The target was a bacterial carboxymuconolactone decarboxylase-like domain-containing protein.

Target sequence: MSTTAPIKYEREIPEILAQLGQVEAAVAGLGLAKPIYHLIKLRASQINGCAFCVKMHLREARADGESNDRLDRLVVWRHVADFSAAERAALAWTEALTTLDERTDYGALREALREHYSEPLIGAMSAAVAMINLWNRLQVSKH

Starting nanobody, numbered sequentially along the chain: DVQLQASGGGSVQAGGSLRLSCVASQNIENIYVMGWYRQVPGSQRERVALIIEGFLSYAGSVEGRFTISRDNAKNSIYLQMNNLKPEDSAVYYCRAQGRKSYWGQGTQVTVSS

Folding the sequences together gives this model.
């Protein structure tokens, strides 16, 4: 049982949320394929422990045809063969930009991305990861 | 371009309920700001309820009485309006905000005393 009342960001900062929604629409328009866009959002949400976000992004991925087997095993993506080399590069990038460990070799991760994605798509991917981390923080902190 | 078709308006006595529907001509899954506005003659359109990513935002005058929802499989958004009051009388417009702002044609809600 919570010891304090949740904050209702949708009541307190509705205009900010609306602007953030516009930024999300712009990021979605940068050309990332929907399957990897869903996986990025879902993986970051798992790491950040956002239960609402995990539920929402699972629904979205399934609605676009993502398989239950891949979704069930995303948390252990390093140890299964279900994800392509391109997807694995994107997932590693997602985890690195979510955890922000000082020891991370961003250069190596970026080189792996460049084998599969254009510079504009790497930019889109980085923006998508930043945005999902923002949404995760708002959802987690409201309770 | 996205076409929005609003329906479900009508006349009801105070305390009654109505459910508004808005059907989009195309997939709305990637539209992250959508909802309902209302307008009385001579006034500006005012926000009633919005879905903003995973957040639901309501005007204070309708909070607790109105519920917004979406069904992406049906390309639709809904407004359940309970405990209606005469001041809720207006033309209700659905909106979808993607790269452009798309508006429905409106549906009249009239609440009599």
């Amino acid at each position: 049982m919570s010891t304090t009342a949740p904050i209702k960001y949708e009541r307190e900062i509705p205009e900010i949320l609306a602007q953030l929604g516009q930024v999300e629409a712009a990021v979605a328009g940068l050309g990332l394929a929907k399957p990897i866009y869903h996986l990025i959002k879902l993986r970051a949400s798992q790491i950040n422990g956002c239960a609402f976000c995990v539920k929402m992004h699972l629904r979205e991925a399934r609605a676009d045809g993502e398989s239950n087997d891949r979704l069930d095993r995303l948390v252990v993506w390093r140890h299964v063969a279900d994800f392509s080399a391109a997807e694995r590069a994107a997932l590693a990038w997602t985890e690195a930009l979510t955890t922000l460990d000082e020891r991370t070799d961003y250069g190596a991760l970026r080189e792996a991305l460049r084998e599969h994605y254009s510079e504009p798509l790497i930019g889109a991917m980085s923006a998508a990861v930043a945005m999902i981390n923002l949404w995760n923080r708002l959802q987690v902190s409201k309770h | 371009d996205v076409q929005l078709q609003a329906s479900g308006g009508g006349s009801v006595q105070a305390g009654g309920s109505l459910r508004l529907s808005c059907v989009a001509s195309q997939n709305i899954e990637n539209i992250y700001v959508m909802g309902w506005y209302r307008q009385v003659p001579g006034s500006q359109r005012e926000r009633v309820a919005l879905i903003i990513e995973g957040f639901l935002s309501y005007a204070g005058s309708v909070e607790g009485r109105f519920t917004i929802s979406r069904d992406n499989a049906k390309n639709s958004i809904y407004l359940q309006m309970n405990n209606l009051k005469p001041e809720d009388s207006a033309v209700y417009y659905c909106r979808a905000q993607g790269r452009k702002s798309y508006w429905g044609q409106g549906t009249q809600v009239t609440v009599s005393s």

All structures and changes in binding described here were computed, not measured.

The first candidate changed E to S at position 53, in the binder's CDR2. Binding was predicted to go down relative to the template, the best design so far, which at this point was the starting nanobody. E53 had rested against the target's M56 and W135, whereas the serine candidate could not be placed reliably on the target. Serine may have been too short to cover those side chains.

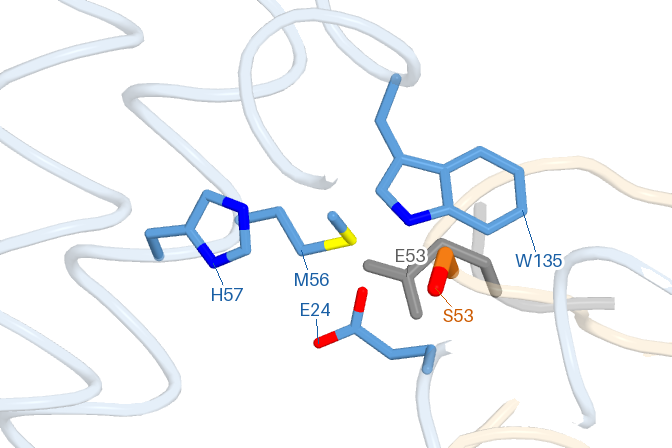
E to S at binder position 53, with the old side chain gray, the new one orange, and target residues E24, M56, H57 and W135 blue. The close-ups each come from a single predicted structure, whose polar contacts are dashed; the description keeps to bonds found in a majority of the models.

Following replacement of N with Y at position 30, in CDR1, the binder was expected to hold the target about as tightly as the template did. N30 had only grazed the target's K34, while tyrosine lay against K34, H38 and D64. The extra contact brought no clear benefit, and the template kept its asparagine.

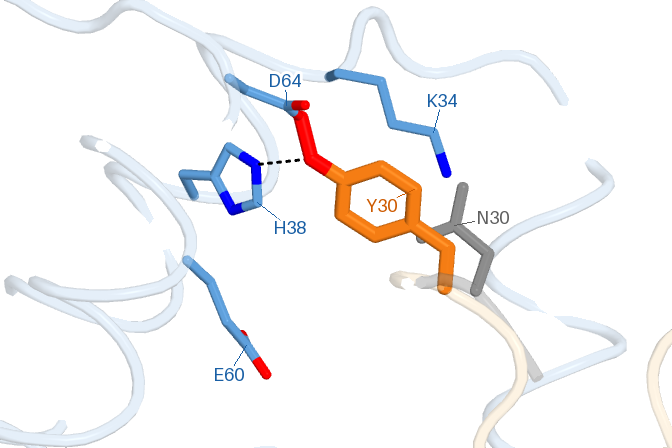
N to Y at binder position 30, with the target's K34, H38, E60 and D64.

F to H at position 55, in CDR2, was predicted to reduce affinity. The phenylalanine had nestled among the target's Y9, E10, L17, W135, L138 and Q139, and with histidine the model found no convincing arrangement. A smaller, more polar ring probably suited this largely hydrophobic patch less well.

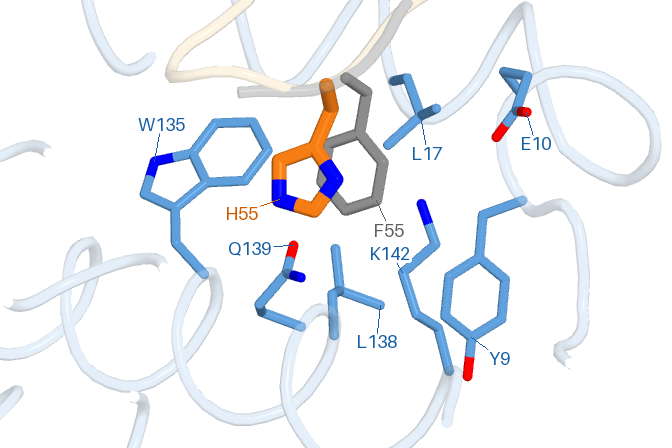
F to H at binder position 55, with target residues including Y9, L17, W135 and L138.

When E to T at position 53 was introduced, predicted binding declined. As with serine, no dependable complex emerged. Threonine adds a methyl group but little reach, so it too may have fallen short of the target's M56 and W135.

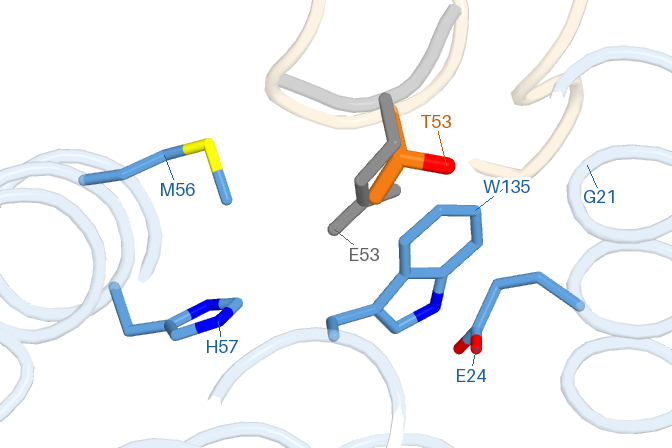
E to T at binder position 53, with the target's G21, E24, M56, H57 and W135.

With I to W at position 52 and E to M at position 53, both in CDR2, computed binding went down. I52 had touched the target's L17 and A18, and E53 its M56 and W135, but the candidate's placement was uncertain. Tryptophan may have crowded the site, or methionine may have been a poor substitute for glutamate despite its length. The pairing left this unresolved.

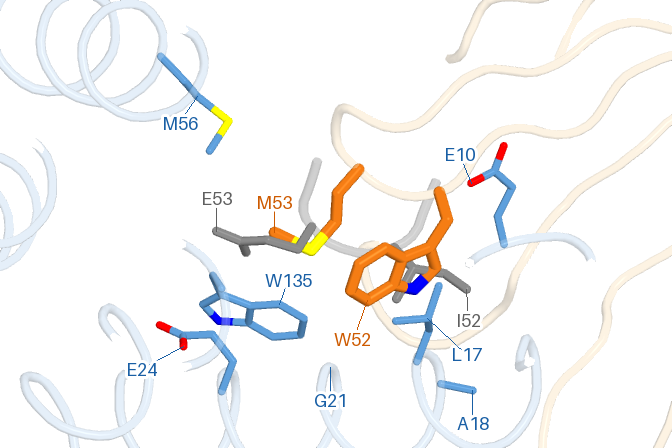
I to W at binder position 52 and E to M at 53, with target residues including L17, A18, M56 and W135.

Following Q to M at position 97, in CDR3, the binder was predicted to bind more tightly. Both side chains leaned on the target's Q22, and methionine may have done so at a lower cost in shedding water. Contacts also appeared in CDR1, where the binder's E29 met the target's K34, and N30 touched A28 and hydrogen bonded to K34. The benefit could therefore have been partly indirect. This candidate became the template.

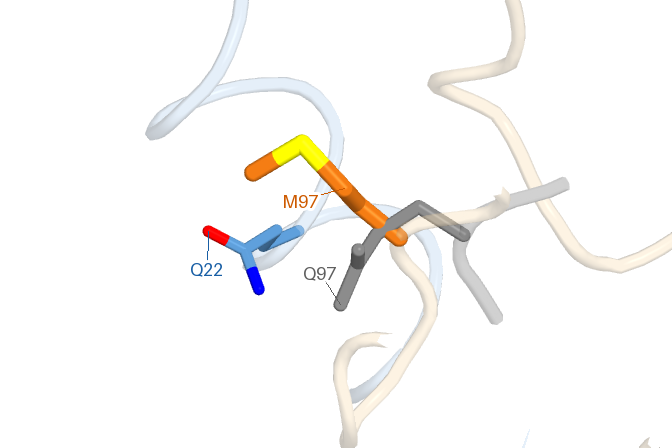
Q to M at binder position 97, with the target's Q22.

I to H at position 52 together with G to Y at position 54, compared with the template, was predicted to enhance affinity. Histidine gave up isoleucine's contacts with the target's L17 and A18, instead hydrogen bonding to E24 and lying against W135. Glycine had offered only a backbone hydrogen bond to the target's Q139. Tyrosine settled among the target's F52, C53, M56, H57, W135 and Q139, and hydrogen bonded to H57.

The binder also shifted. Its I31 reached the target's E24 and its framework R47 formed a salt bridge with E15, while E29 moved away from the like-charged D64 and some CDR1 packing was lost. Filling a hydrophobic recess with a ring that could also hydrogen bond was a plausible source of the gain, though neither replacement was tested alone. Both were carried forward.

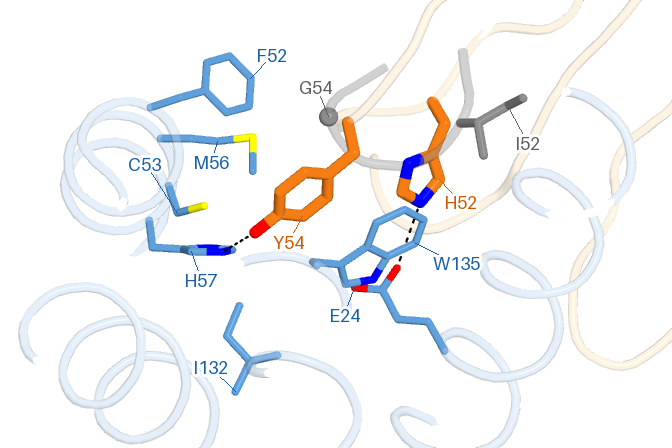
I to H at binder position 52 and G to Y at 54, with target residues including E24, F52, M56, H57 and W135.

When V to L at position 33, in CDR1, and E to K at position 53 were introduced, predicted binding declined sharply. Leucine kept valine's contact with the target's G21 and added Q22. E53 had sat close to the target's acidic E24 and E60, whereas lysine formed a salt bridge with E60 and still touched M56. These local changes looked favorable, but the binder moved and its CDR1 contacts rearranged, with E29 trading a salt bridge to the target's K34 for one to R59. Better charge pairing did not guarantee a better overall fit.

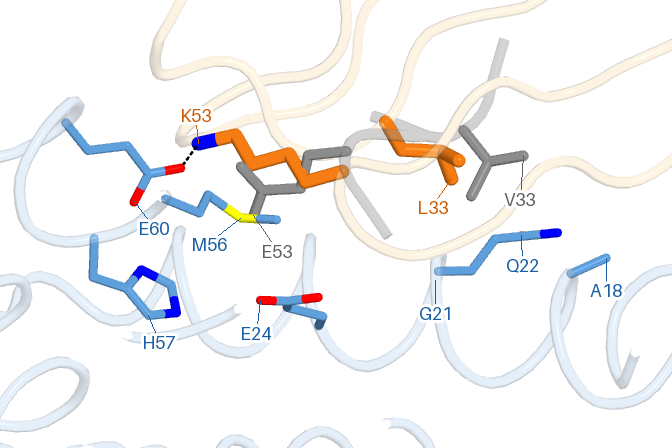
V to L at binder position 33 and E to K at 53, with target residues including G21, Q22, E24 and E60.

With L to I at position 50 and L to Y at position 56, both in CDR2, modelled binding dropped steeply. Before and after, position 50 only brushed the target's P14 and A18, and position 56 its E10. The binder's Y32 gained contact with the target's E24 and A28, while I31 lost E24. These small differences did not explain so large a drop.

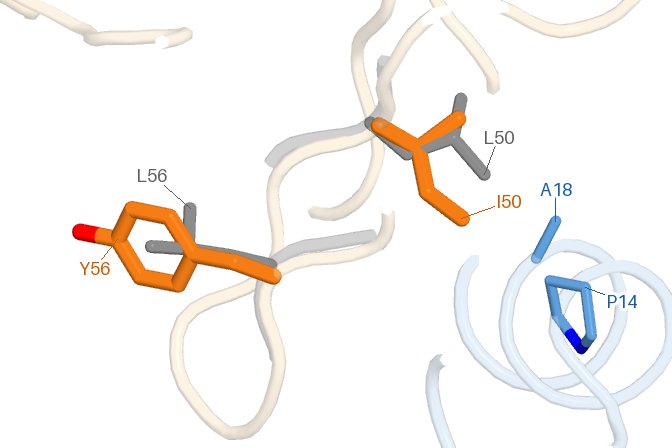
L to I at binder position 50 and L to Y at 56, with the target's P14 and A18.

Following F to N at position 55 and G to A at position 98, in CDR3, the binder was expected to bind far less tightly. F55 had covered the target's L17 and W135, and the backbone of G98 had hydrogen bonded to Q22. The candidate had no trustworthy placement. Losing the hydrophobic ring was a likely cause, in keeping with the histidine result, although alanine might have contributed.

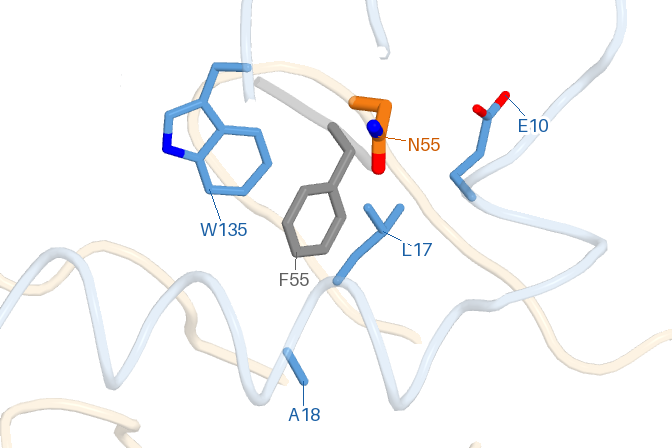
F to N at binder position 55, with the target's E10, L17, A18 and W135.

Y to G at position 32, in CDR1, combined with F to M at position 55, was predicted to reduce affinity greatly. The binder's Y32 had rested on the target's A25, and F55 on L17 and W135, but the new complex could not be modelled with confidence. Methionine is hydrophobic yet lacks a flat, rigid face, and glycine may have loosened CDR1. Either could have mattered.

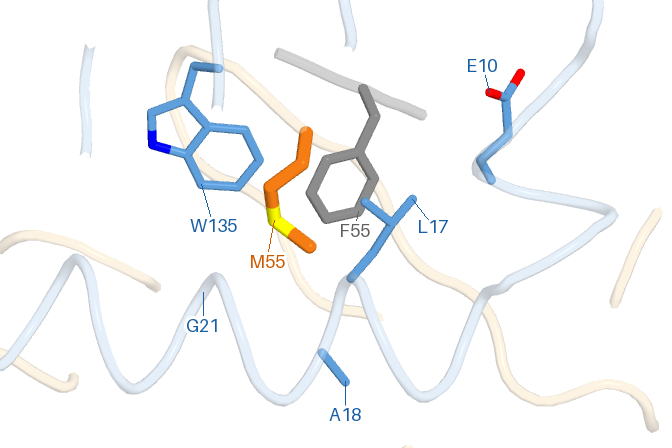
F to M at binder position 55, with target residues including L17 and W135.

When L to R at position 50 and L to I at position 56 were introduced, predicted binding improved. Where leucine had hardly reached the target, R50 lay against its A18 and formed a salt bridge with E15. Position 56 still only skimmed the target's E10. A few contacts disappeared, including the hydrogen bond from the binder's S57 to the backbone of E10. The new charge pair seemed the likelier explanation, but its effect was not isolated. Both replacements entered the template.

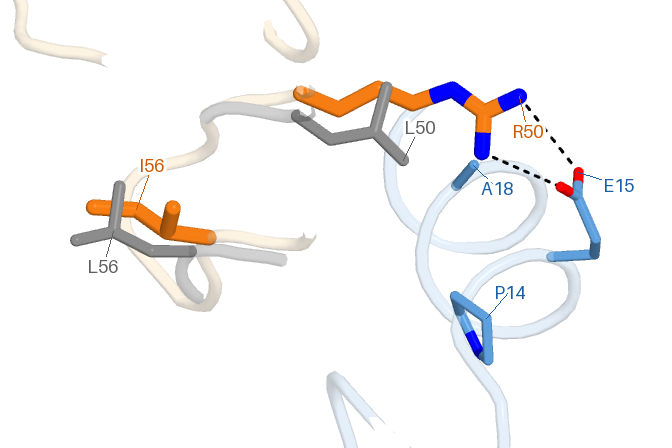
L to R at binder position 50 and L to I at 56, with the target's P14, E15 and A18.

With Y to N at position 54 and F to Y at position 55, computed binding fell a long way, and no reliable complex was found. Asparagine was probably too small to fill the recess around the target's F52, M56 and W135. Tyrosine at 55 kept a ring, but may have brought an unwelcome hydroxyl to the patch formed by L17 and W135.

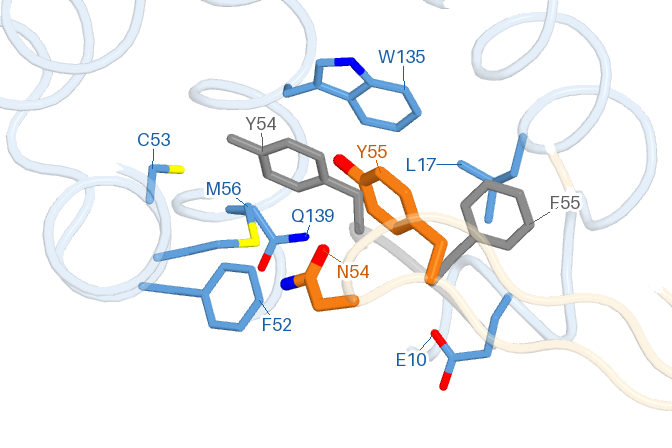
Y to N at binder position 54 and F to Y at 55, laid onto the template's pose, with target residues including L17, F52, M56 and W135.

Following N to D at position 30 and G to A at position 98, the binder was expected to bind about as tightly as the template. N30 had made no lasting contact, and aspartate put a negative charge near the target's E60. Alanine preserved the backbone hydrogen bond to the target's Q22, and the binder's I31 regained E24. Neither replacement was kept. The tolerance of A98 here suggested that asparagine at 55 had driven the earlier loss when the two were paired.

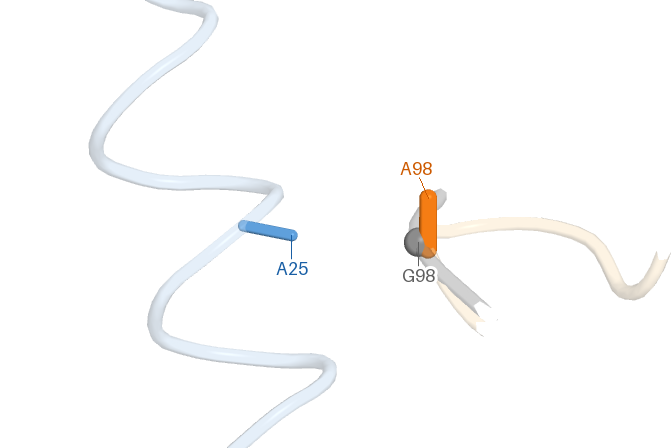
G to A at binder position 98, with the target's A25.

Y to T at position 32, compared with the template, was predicted to roughly preserve affinity. Tyrosine by now made only glancing contact with the target's A25. Threonine fitted against E24 and A25 and hydrogen bonded to the backbone of G21, without a clear net gain. A ring was apparently dispensable here, but the template stayed unchanged.

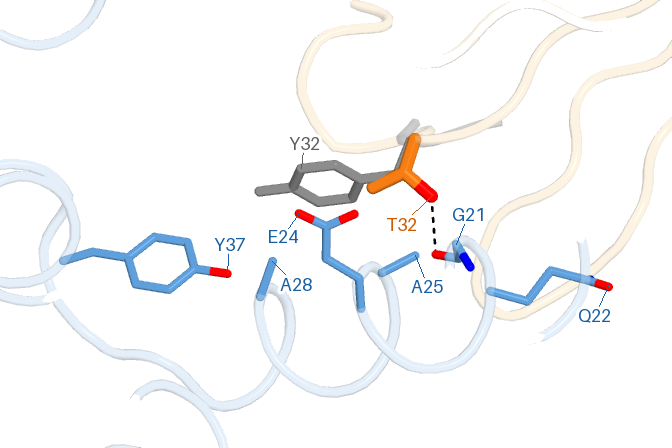
Y to T at binder position 32, with target residues including G21, E24 and A25.

When Y to G at position 54 and S to A at position 57 were introduced into CDR2, predicted binding declined severely, leaving no credible placement. Glycine removed the ring that had filled the target's recess and hydrogen bonded to its H57, while alanine altered a side chain touching its E10. The binder had docked with G54 at the start, so the template may since have come to depend on tyrosine, or alanine may have shared the blame.

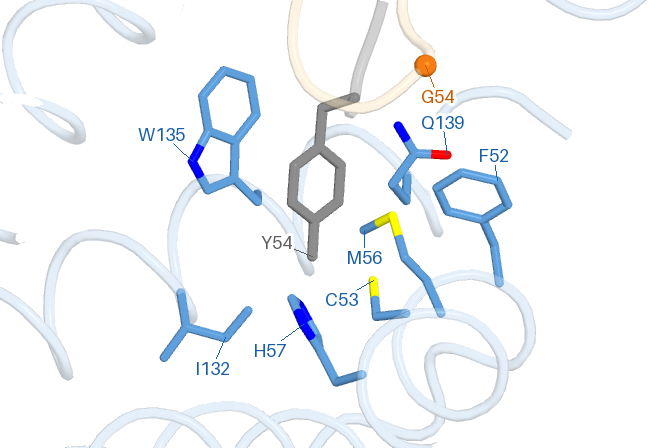
Y to G at binder position 54, laid onto the template's pose, with target residues including F52, M56, H57 and W135.

With Y to D at position 54 and R to P at position 99, in CDR3, modelled binding went far down, and the binder's position was again uncertain. Aspartate would have put a small, charged group where tyrosine met the target's F52, M56 and W135. Proline replaced an arginine that had rested on the target's A26, and could also have distorted the loop.

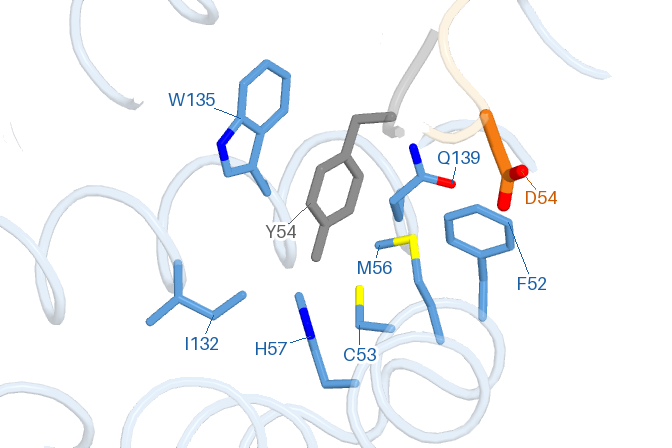
Y to D at binder position 54, laid onto the template's pose, with target residues including F52, M56, H57 and W135.

Following N to L at position 27, in CDR1, and R to K at position 50, the binder was predicted to bind much less tightly, with no well-defined complex. N27 had had no consistent partner on the target, whereas R50 had engaged E15 and A18. Lysine kept the charge, so arginine's reach and broad hydrogen-bonding head may have mattered, although leucine could instead have disturbed CDR1.

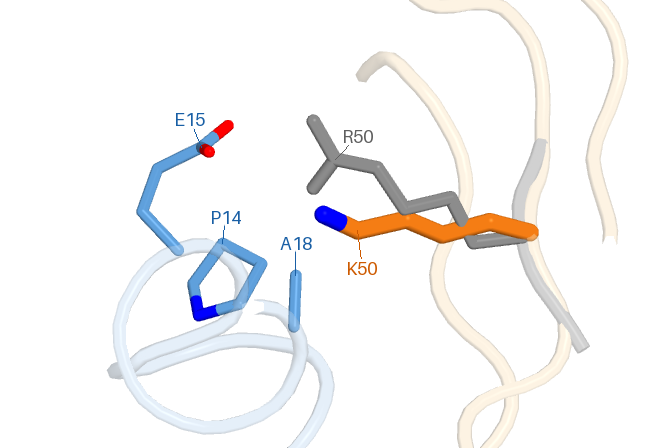
R to K at binder position 50, laid onto the template's pose, with the target's P14, E15 and A18.

The best design overall carried L to R at position 50, I to H at 52, G to Y at 54, L to I at 56 and Q to M at 97. It was predicted to bind far better than the starting nanobody, with a confidently modelled interface.

Final sequence: DVQLQASGGGSVQAGGSLRLSCVASQNIENIYVMGWYRQVPGSQRERVARIHEYFISYAGSVEGRFTISRDNAKNSIYLQMNNLKPEDSAVYYCRAMGRKSYWGQGTQVTVSS

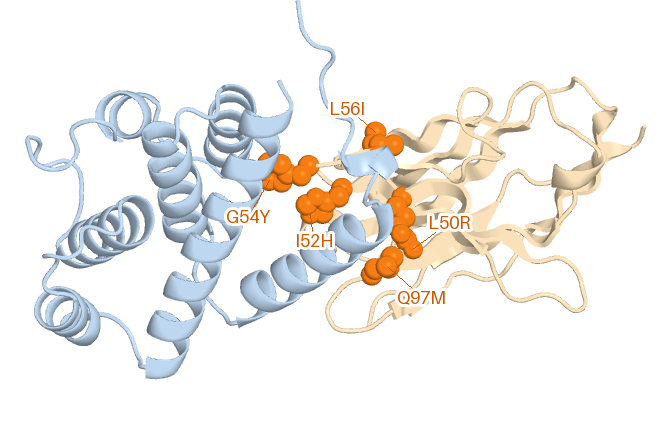
The whole final complex, with the target pale blue, the binder pale orange, and side chains that differ from the start as orange spheres.

The predictions favored a binder whose CDR2 presented aromatic side chains around the target's W135. The binder's H52 lay against that tryptophan, F55 covered it together with L17, and Y54 filled the neighboring recess while hydrogen bonding to the target's H57 and Q139. Arginines at binder positions 47 and 50 paired with the target's E15, and the binder's E63 paired with R11. Methionine was preferred to glutamine at 97, against the target's Q22. The binder's V33, the backbone of G98 and R99 added contacts with the target's G21, Q22 and A26, respectively.

The predictions argued against short polar residues at binder position 53, where glutamate was never bettered despite its acidic neighbors, and against histidine at 55. Every other candidate that gave up F55, Y54 or R50 also fared poorly, though each carried a second replacement. Positions 30 and 32 accepted some substitutions, but added contacts there brought no clear predicted gain.